A nanobody against a Panagrellus redivivus nuclear receptor domain-containing protein

Target sequence: MNKDTRTRCQKCRFQKCLDAGMKPELVHPKKSKKAGKENEPDQETLRLCHQLTKMISTAFNASFGNVVDEIKKGDTPALLDADFDELKRMATKFVSKFVEVGEEEREKLVDSSLRAFLAVIGAYVISQRDELATAHVFNQDPMTVADMNEVKDMLDFEHMTADTLAIVAAMTFTISTPKISTEAREAITKLHERFTTSYSFMSNDVQNSSGMPAIYSFANSMRKFY

Starting nanobody (VHH) sequence: QVQLVESGGGLVQAGGTLKLSCAASGSLSDMFFVAWYRQAPGKQRELVASIVLDDIAYYADSVKGRFTISKDNAENTLYLRMNSLKPEDTAVYYCKARIGEWDPSDDYWGQGTQVTVSS

Predicted structure:
């Protein structure tokens, strides 16, 4: 008798809802009677994470194109030809869609984290097509190919969906910096928590020893150069 | 399409209190971002306070501790309670909402309500 291979993974259900355009709160999760119920998200958390993921994916595609789809089709994403000033303008528009802490505060977040954002994008790109490591955008100060290769091993970039890449890339802009006000840092910290939760619904972090803590450590190390 | 209508503005003496309301024609729980902005004569529109994802609030330094933003999803209304008003708070106050996808316009604005604080 064949075993039933139906997925019971919360993360697989979440990604299927995103793929089908269904809201996760409308899908009944498997019942659990164990004391470990605190690990299951409530419906409000699922709604907020779904809302965030859809907004971030839409904003990412509007600013940079659908990088995952372009790479899968054998195309070269236009952002790979951007110079640093152009990339900064694109990233500023992207961040303005989900960070509303004042224009000056947003610019400080972009300035402090743009290198980490680019390294995340580059890690995905070279995981798919390593010949693209020579692209213009990756060969400008301060970014290096070595930085992208370091990041590439921190998550399962090879198998990322467009939604997951957008979330991971956006998270780099939610890492707090002392250069912004206390009120802005409080708001950014809460937003970062929402991104982390959304990512946890999409990832196989249990199987990746580096995980998001490594990305955060890398992003903070890049701030020394900026 | 979302329609936003502000109310509750008016003339008040310094130190006074006002509560602004913004009635939305769409569900506020479906909106990623809701905010109050203001524009004084001859100045650019500036962010006053915002709510992201129902509970991530931000306040501009000039209003922190005096103003409180809130939203009521059941009443489909965004609020701004303004205490200890100063003449510098005189402006037209605008409600803003942002819906993330399927709408060619991401940002919806109300028409504004005047707040005038006399010394």
């Amino acid at each position: 008798m064949n075993k039933d291979t139906r997925t019971r993974c919360q993360k697989c259900r979440f990604q299927k809802c995103l793929d089908a355009g269904m809201k996760p709160e409308l899908v009944h999760p498997k019942k659990s009677k164990k004391a470990g119920k605190e690990n299951e998200p409530d419906q409000e958390t699922l709604r907020l994470c779904h809302q965030l993921t859809k907004m971030i994916s839409t904003a990412f595609n509007a600013s940079f194109g659908n990088v995952v789809d372009e790479i899968k089709k054998g195309d070269t994403p236009a952002l790979l030809d951007a110079d640093f000033d152009e990339l900064k303008r694109m990233a500023t528009k992207f961040v303005s869609k989900f960070v509303e802490v004042g224009e000056e505060e947003r610019e400080k977040l972009v300035d402090s984290s743009l290198r980490a954002f680019l390294a995340v994008i580059g890690a995905y790109v070279i995981s798919q097509r390593d010949e693209l490591a020579t692209a213009h955008v990756f060969n400008q100060d301060p970014m290096t190919v070595a930085d992208m290769n370091e990041v590439k091993d921190m998550l399962d970039f090879e198998h990322m969906t467009a939604d997951t890449l957008a979330i991971v890339a956006a998270m780099t802009f939610t890492i707090s910096t002392p250069k912004i006000s206390t009120e802005a840092r409080e708001a950014i910290t809460k937003l970062h928590e929402r991104f982390t939760t959304s990512y946890s619904f999409m990832s196989n972090d249990v199987q990746n020893s580096s995980g998001m803590p490594a990305i955060y450590s890398f992003a903070n190390s890049m701030r020394k150069f900026y | 399409q979302v329609q936003l209508v502000e109310s509750g503005g008016g003339l008040v003496q310094a130190g006074g209190t006002l509560k602004l309301s913004c009635a939305a024609s769409g569900s506020l729980s479906d909106m990623f971002f809701v905010a109050w902005y203001r524009q004084a004569p001859g100045k650019q529109r500036e962010l006053v306070a915002s709510i992201v994802l129902d509970d991530i609030a931000y306040y501009a330094d000039s209003v922190k501790g005096r103003f409180t933003i809130s939203k009521d999803n059941a009443e489909n209304t965004l609020y701004l309670r303004m205490n200890s008003l100063k003449p510098e708070d005189t402006a037209v106050y605008y409600c803003k909402a942002r819906i993330g996808e399927w709408d060619p316009s991401d940002d919806y604005w109300g028409q504004g309500t005047q707040v005038t604080v006399s010394s």

The site comprised helical target residues, including L52, M55, K97, F98 and the stretch from E183 to R194, together with a loop carrying E100 and V101. The binder approached it with its CDR loops and part of its framework. Residues are numbered sequentially along each chain, not by an antibody scheme, and every change was made in the binder. All structures and binding outcomes were computed, and none was measured.

1. Y58P replaced a CDR2 tyrosine that lay against target V101, E183 and A184. When it was introduced, the predicted complex was much weaker than that of the starting design. The variant could not be placed reliably on the target. Proline lacks both the aromatic ring and a backbone NH, so it may have removed packing surface and distorted the strand.

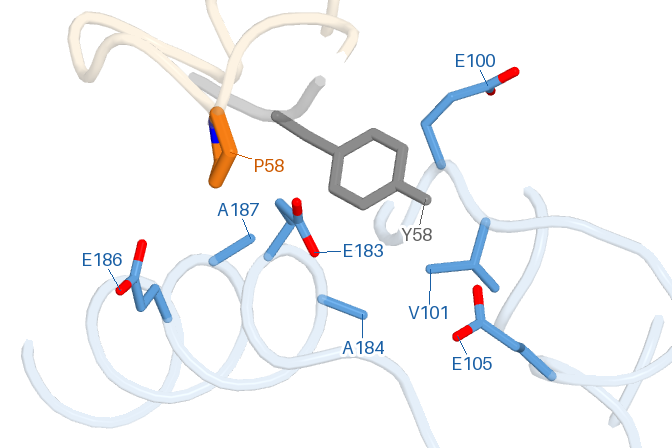
Y58P, with the old side chain in gray, the new one in orange and target residues, including V101, E183 and A184, in blue. Here and below, any dashes link polar atoms that lie close in one sampled model; the text follows the consensus of the predictions, so the two can differ.

2. G100D put an acidic side chain on a CDR3 glycine that grazed target M55 and T58. With this change, the binder was predicted to bind worse. Its placement became uncertain. The loop may have needed the flexibility of glycine, or a carboxylate may have been poorly suited to the surface around the target's methionine.

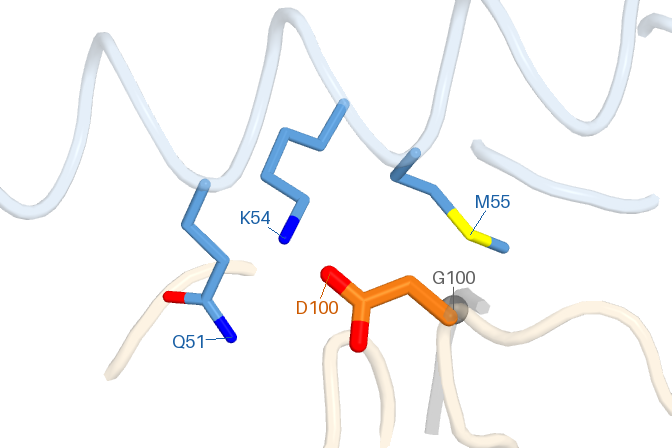
G100D with target Q51, K54 and M55.

3. I56L exchanged one isomer for another at a CDR2 position resting on target A187, K190 and L191. The edited binder was expected to bind far less strongly. No dependable binding mode emerged. Since size and hydrophobicity were preserved, the particular branching of isoleucine probably mattered for the fit against this helix.

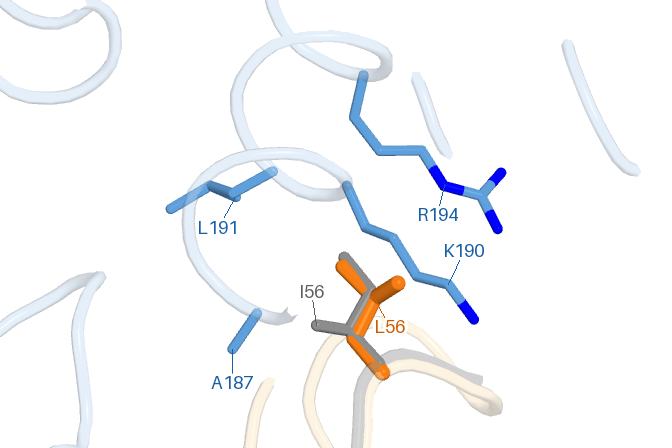
I56L with target A187, K190, L191 and R194.

4. D30L replaced a CDR1 aspartate whose backbone formed a hydrogen bond with target Q51. Predicted binding stayed about the same, and the change was not kept. The leucine only brushed Q51. Binder R98 gained a salt bridge to target E100, while binder F32, L53 and D54 lost packing on target F98, Q51 and L48, respectively. These shifts may have offset one another.

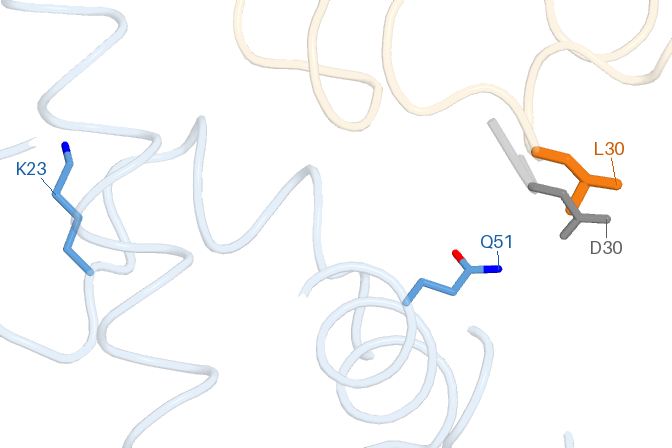
D30L with target K23 and Q51.

5. D55G removed a CDR2 side chain that formed a salt bridge with target R194. Following this change, the binder was predicted to bind much more weakly. The model did not settle on a convincing pose. Glycine cannot pair with arginine, and loss of the carboxylate was the likely cause.

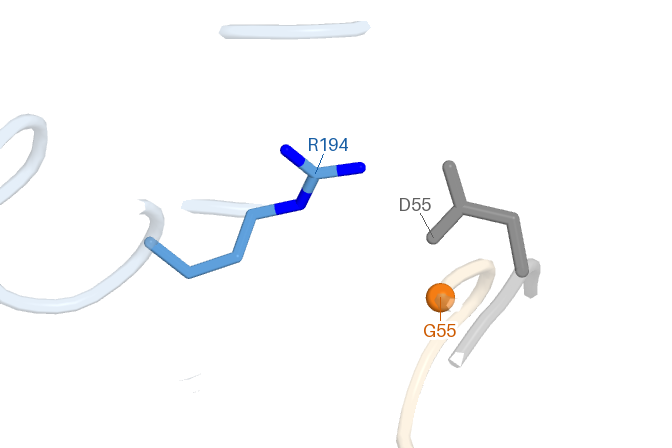
D55G near target R194, with the variant laid onto the earlier design's pose.

6. R98G removed a CDR3 arginine that donated hydrogen bonds to the backbone of target S96 and K97. The change was predicted to enhance affinity, and the variant became the best design so far. The glycine made no lasting target contact, but the pose shifted. Binder S50 came to rest on target E100, binder S29 lost its backbone hydrogen bond to target R47, and binder L53 left target L48 and Q51. Removing the long side chain may have let the binder seat more favorably around the E100 loop.

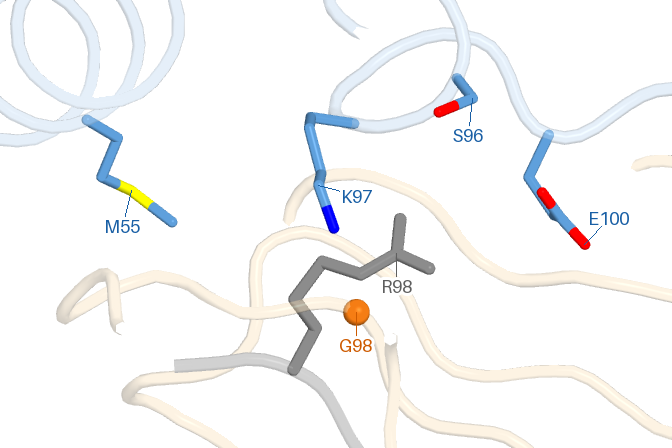
R98G with target M55, S96, K97 and E100.

7. D55R, made on the R98G design, reversed the charge of the aspartate paired with target R194. When it was introduced, the modelled complex was far weaker. Its arrangement could not be established with confidence. The change presumably removed the salt bridge, as glycine had, and may also have brought like charges together.

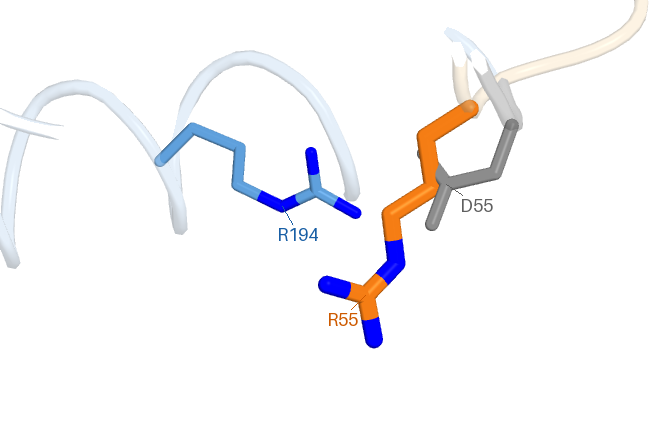
D55R near target R194, with the variant laid onto the earlier design's pose.

8. I99E put a charge at a CDR3 position that had no persistent contact with the target. The resulting binder was predicted to bind worse. The glutamate also stayed clear of the target, so the contacts did not explain the outcome. An indirect effect on the shape of CDR3 was possible.

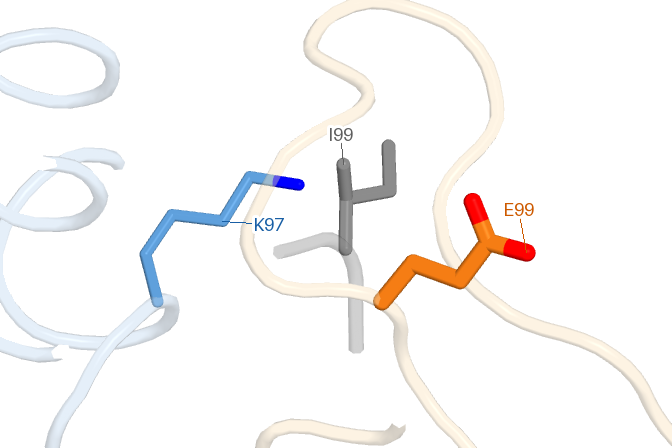
I99E with target K97.

9. V52I lengthened a CDR2 valine that made only marginal contact with target F98 and E100. So edited, the binder was expected to bind much more strongly, and R98G+V52I became the best design so far and the parent of the next variant. The isoleucine packed against target E100. Its extra carbon probably filled space beside the glutamate while preserving the beta-branching of valine.

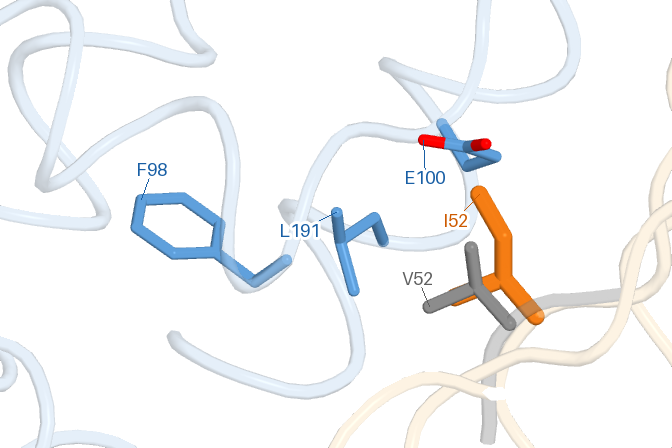
V52I with target F98, E100 and L191.

10. E101D shortened a CDR3 glutamate that lightly touched target Q51, M55 and T58. Computed binding was essentially unchanged, and the change was not carried forward. The aspartate skimmed only T58, and binder S29 gained a backbone hydrogen bond to target Q51. The position appeared peripheral enough to accept either acid.

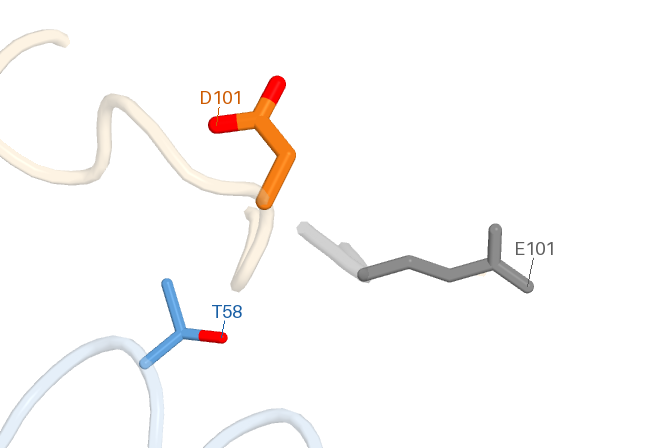
E101D near target T58, with the old binder laid onto the new pose.

11. D106N neutralized a CDR3 aspartate that formed a salt bridge with target K97. Afterwards, the binder was predicted to bind about as strongly as before, and R98G+V52I remained the best design so far. The asparagine hardly reached K97, but neighboring binder D107 took over the salt bridge, which probably compensated for the loss.

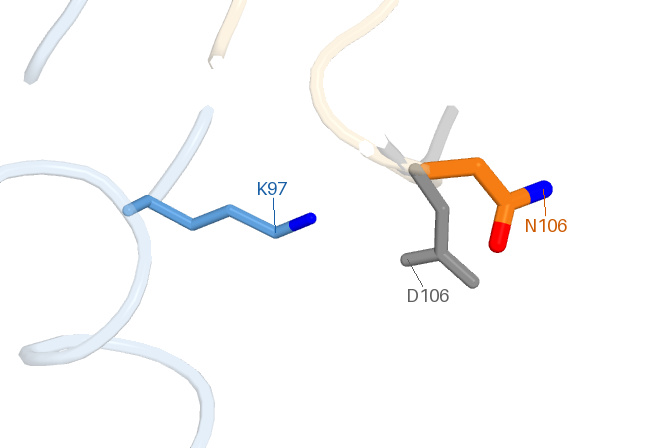
D106N with target K97.

12. D55L replaced the aspartate paired with target R194 by a nonpolar residue of similar shape. The predicted result was a large reduction in affinity. The leucine made only glancing contact with R194. Together with the glycine and arginine variants, this suggested that the position needed a negative charge, for which bulk was no substitute.

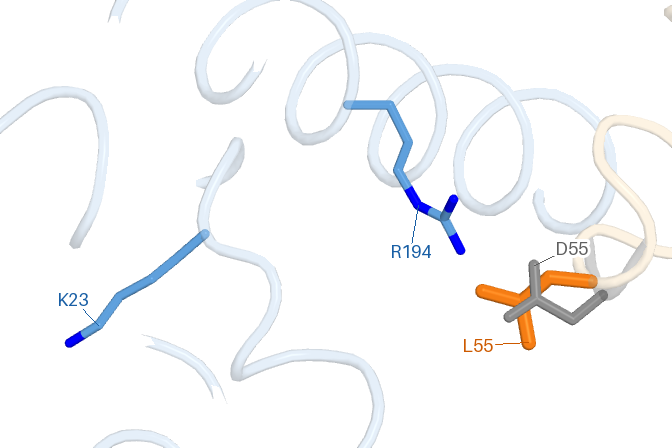
D55L with target K23 and R194.

13. Y58L replaced the tyrosine that packed on target V101, E183 and A184 and, in the best design so far, formed hydrogen bonds with target E105 and the backbone of V101. When it was introduced, the computed complex was weaker. Leucine kept the packing and added target A187, and binder L53 reached target L191, but the hydrogen bonds were gone. The loss was milder than proline had caused in the starting design, suggesting that both packing and the tyrosine hydroxyl contributed.

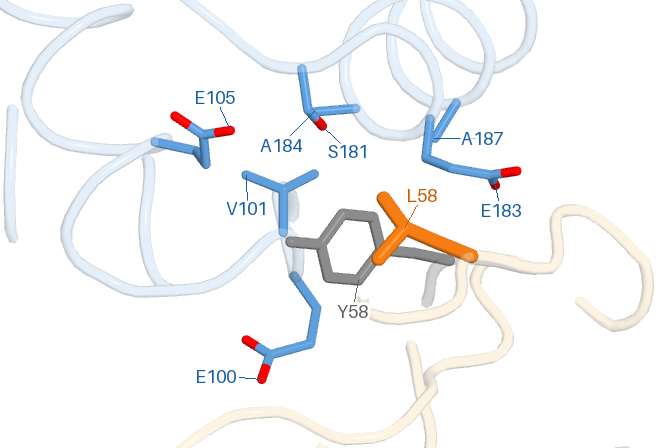
Y58L with target residues including V101, E105, E183, A184 and A187.

14. F32R replaced a CDR1 phenylalanine that sat among target L52, M55, I56, F98, L191 and F195. With this change, the binder was expected to bind worse. The arginine lay against target M55 and K97 and formed a hydrogen bond with the K97 backbone, but stood close to that lysine's positive charge. Binder L53 exchanged contact with target R194 for L191. The new hydrogen bond probably could not make up for vacating a hydrophobic pocket and adding repulsion.

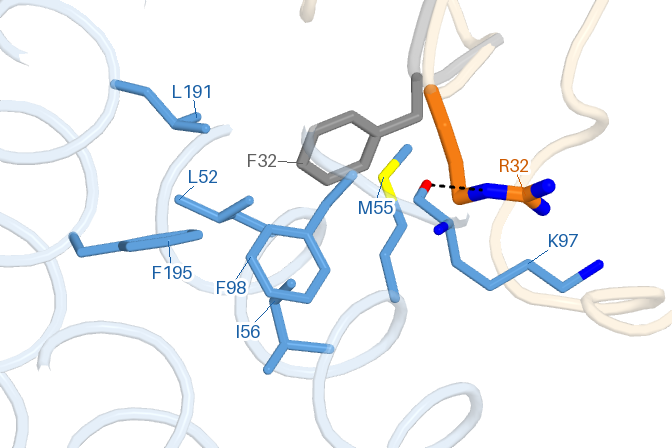
F32R with target L52, M55, I56, K97, F98, L191 and F195.

15. A35I enlarged a CDR1 alanine that was in contact with target E100. The edited binder was predicted to bind far less strongly. No trustworthy pose was obtained. The alanine already met the glutamate, so a larger, branched residue may have crowded it out or disturbed the nanobody's own packing.

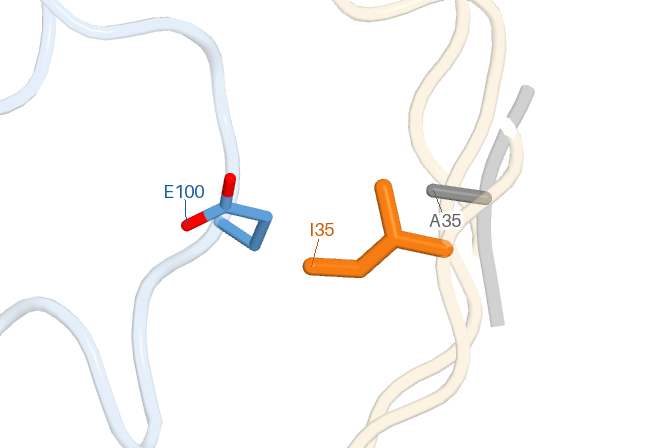
A35I with target E100.

16. L53M substituted a flexible, unbranched side chain for a CDR2 leucine lying on target L52 and R194. Modelled binding stayed about level, and the change was not adopted. The methionine kept target L52 and traded R194 for L48. This patch seemed to accept either hydrophobic shape.

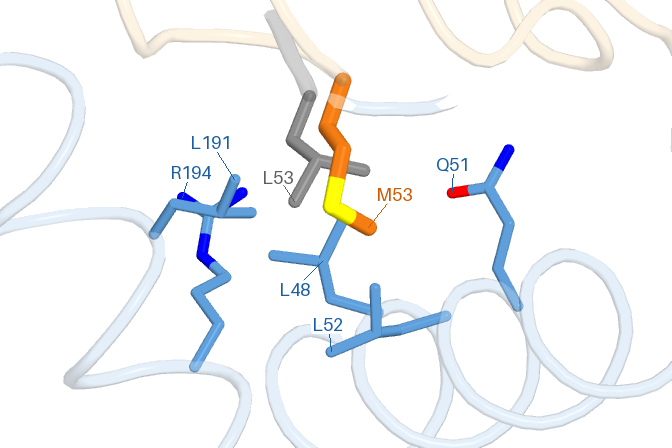
L53M with target L48, Q51, L52, L191 and R194.

17. I56T put a smaller, polar, beta-branched residue in place of the isoleucine on target A187, K190 and L191. Following this change, predicted binding was much weaker. The threonine packed on target E186 and A187, leaving K190 and L191. Binder D30 gained a salt bridge to target R47 and a backbone hydrogen bond to Q51, and binder I52 reached target L191, while binder L53 lost target L52. Since leucine had also fared poorly, the site probably required both the nonpolar bulk and the branching of isoleucine.

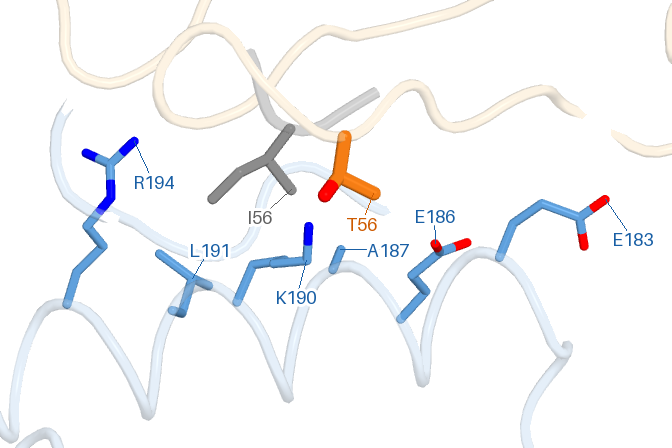
I56T with target residues including E186, A187, K190 and L191.

The best design overall was R98G+V52I, which had a confidently modelled interface and was predicted to bind far better than the starting nanobody.

Final sequence: QVQLVESGGGLVQAGGTLKLSCAASGSLSDMFFVAWYRQAPGKQRELVASIILDDIAYYADSVKGRFTISKDNAENTLYLRMNSLKPEDTAVYYCKAGIGEWDPSDDYWGQGTQVTVSS

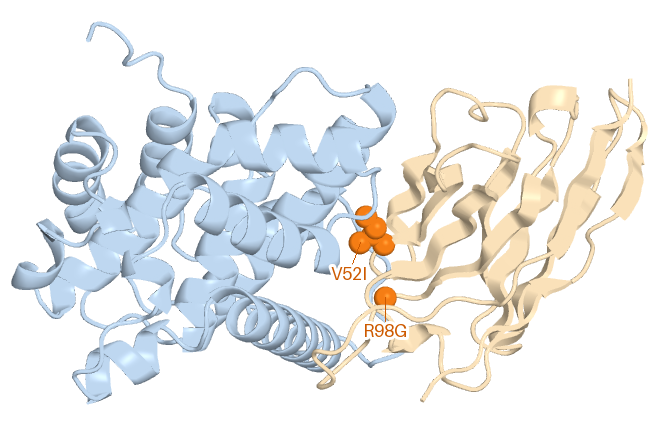
The final complex, with the target in pale blue, the binder in pale orange and the side chains that differ from the start as orange spheres.

Taken together, the predictions favored a binder that closely surrounded target E100. In the final model, binder F33, A35, L47 and I52 packed against this glutamate, Y37 formed a hydrogen bond with it, S50 bonded to its backbone and K96 supplied a salt bridge. The preferred sizes were specific: isoleucine over valine at binder position 52, but alanine over isoleucine at 35. Glycine was favored over arginine at 98 despite making no steady contact itself.

Beyond that loop, the predictions favored phenylalanine at binder position 32 for the target's hydrophobic pocket, aspartate at 55 opposite target R194, isoleucine at 56 against the target helix from A187 to L191, and tyrosine at 58 for packing and hydrogen bonds near target V101 and E105. Binder positions 30, 53, 101 and 106 tolerated the substitutions tried. The changes to avoid, by these predictions, were loss of the negative charge at 55, even a conservative replacement at 56, proline or leucine at 58, a positive charge at 32, added bulk at 35 and acidic residues at 99 or 100.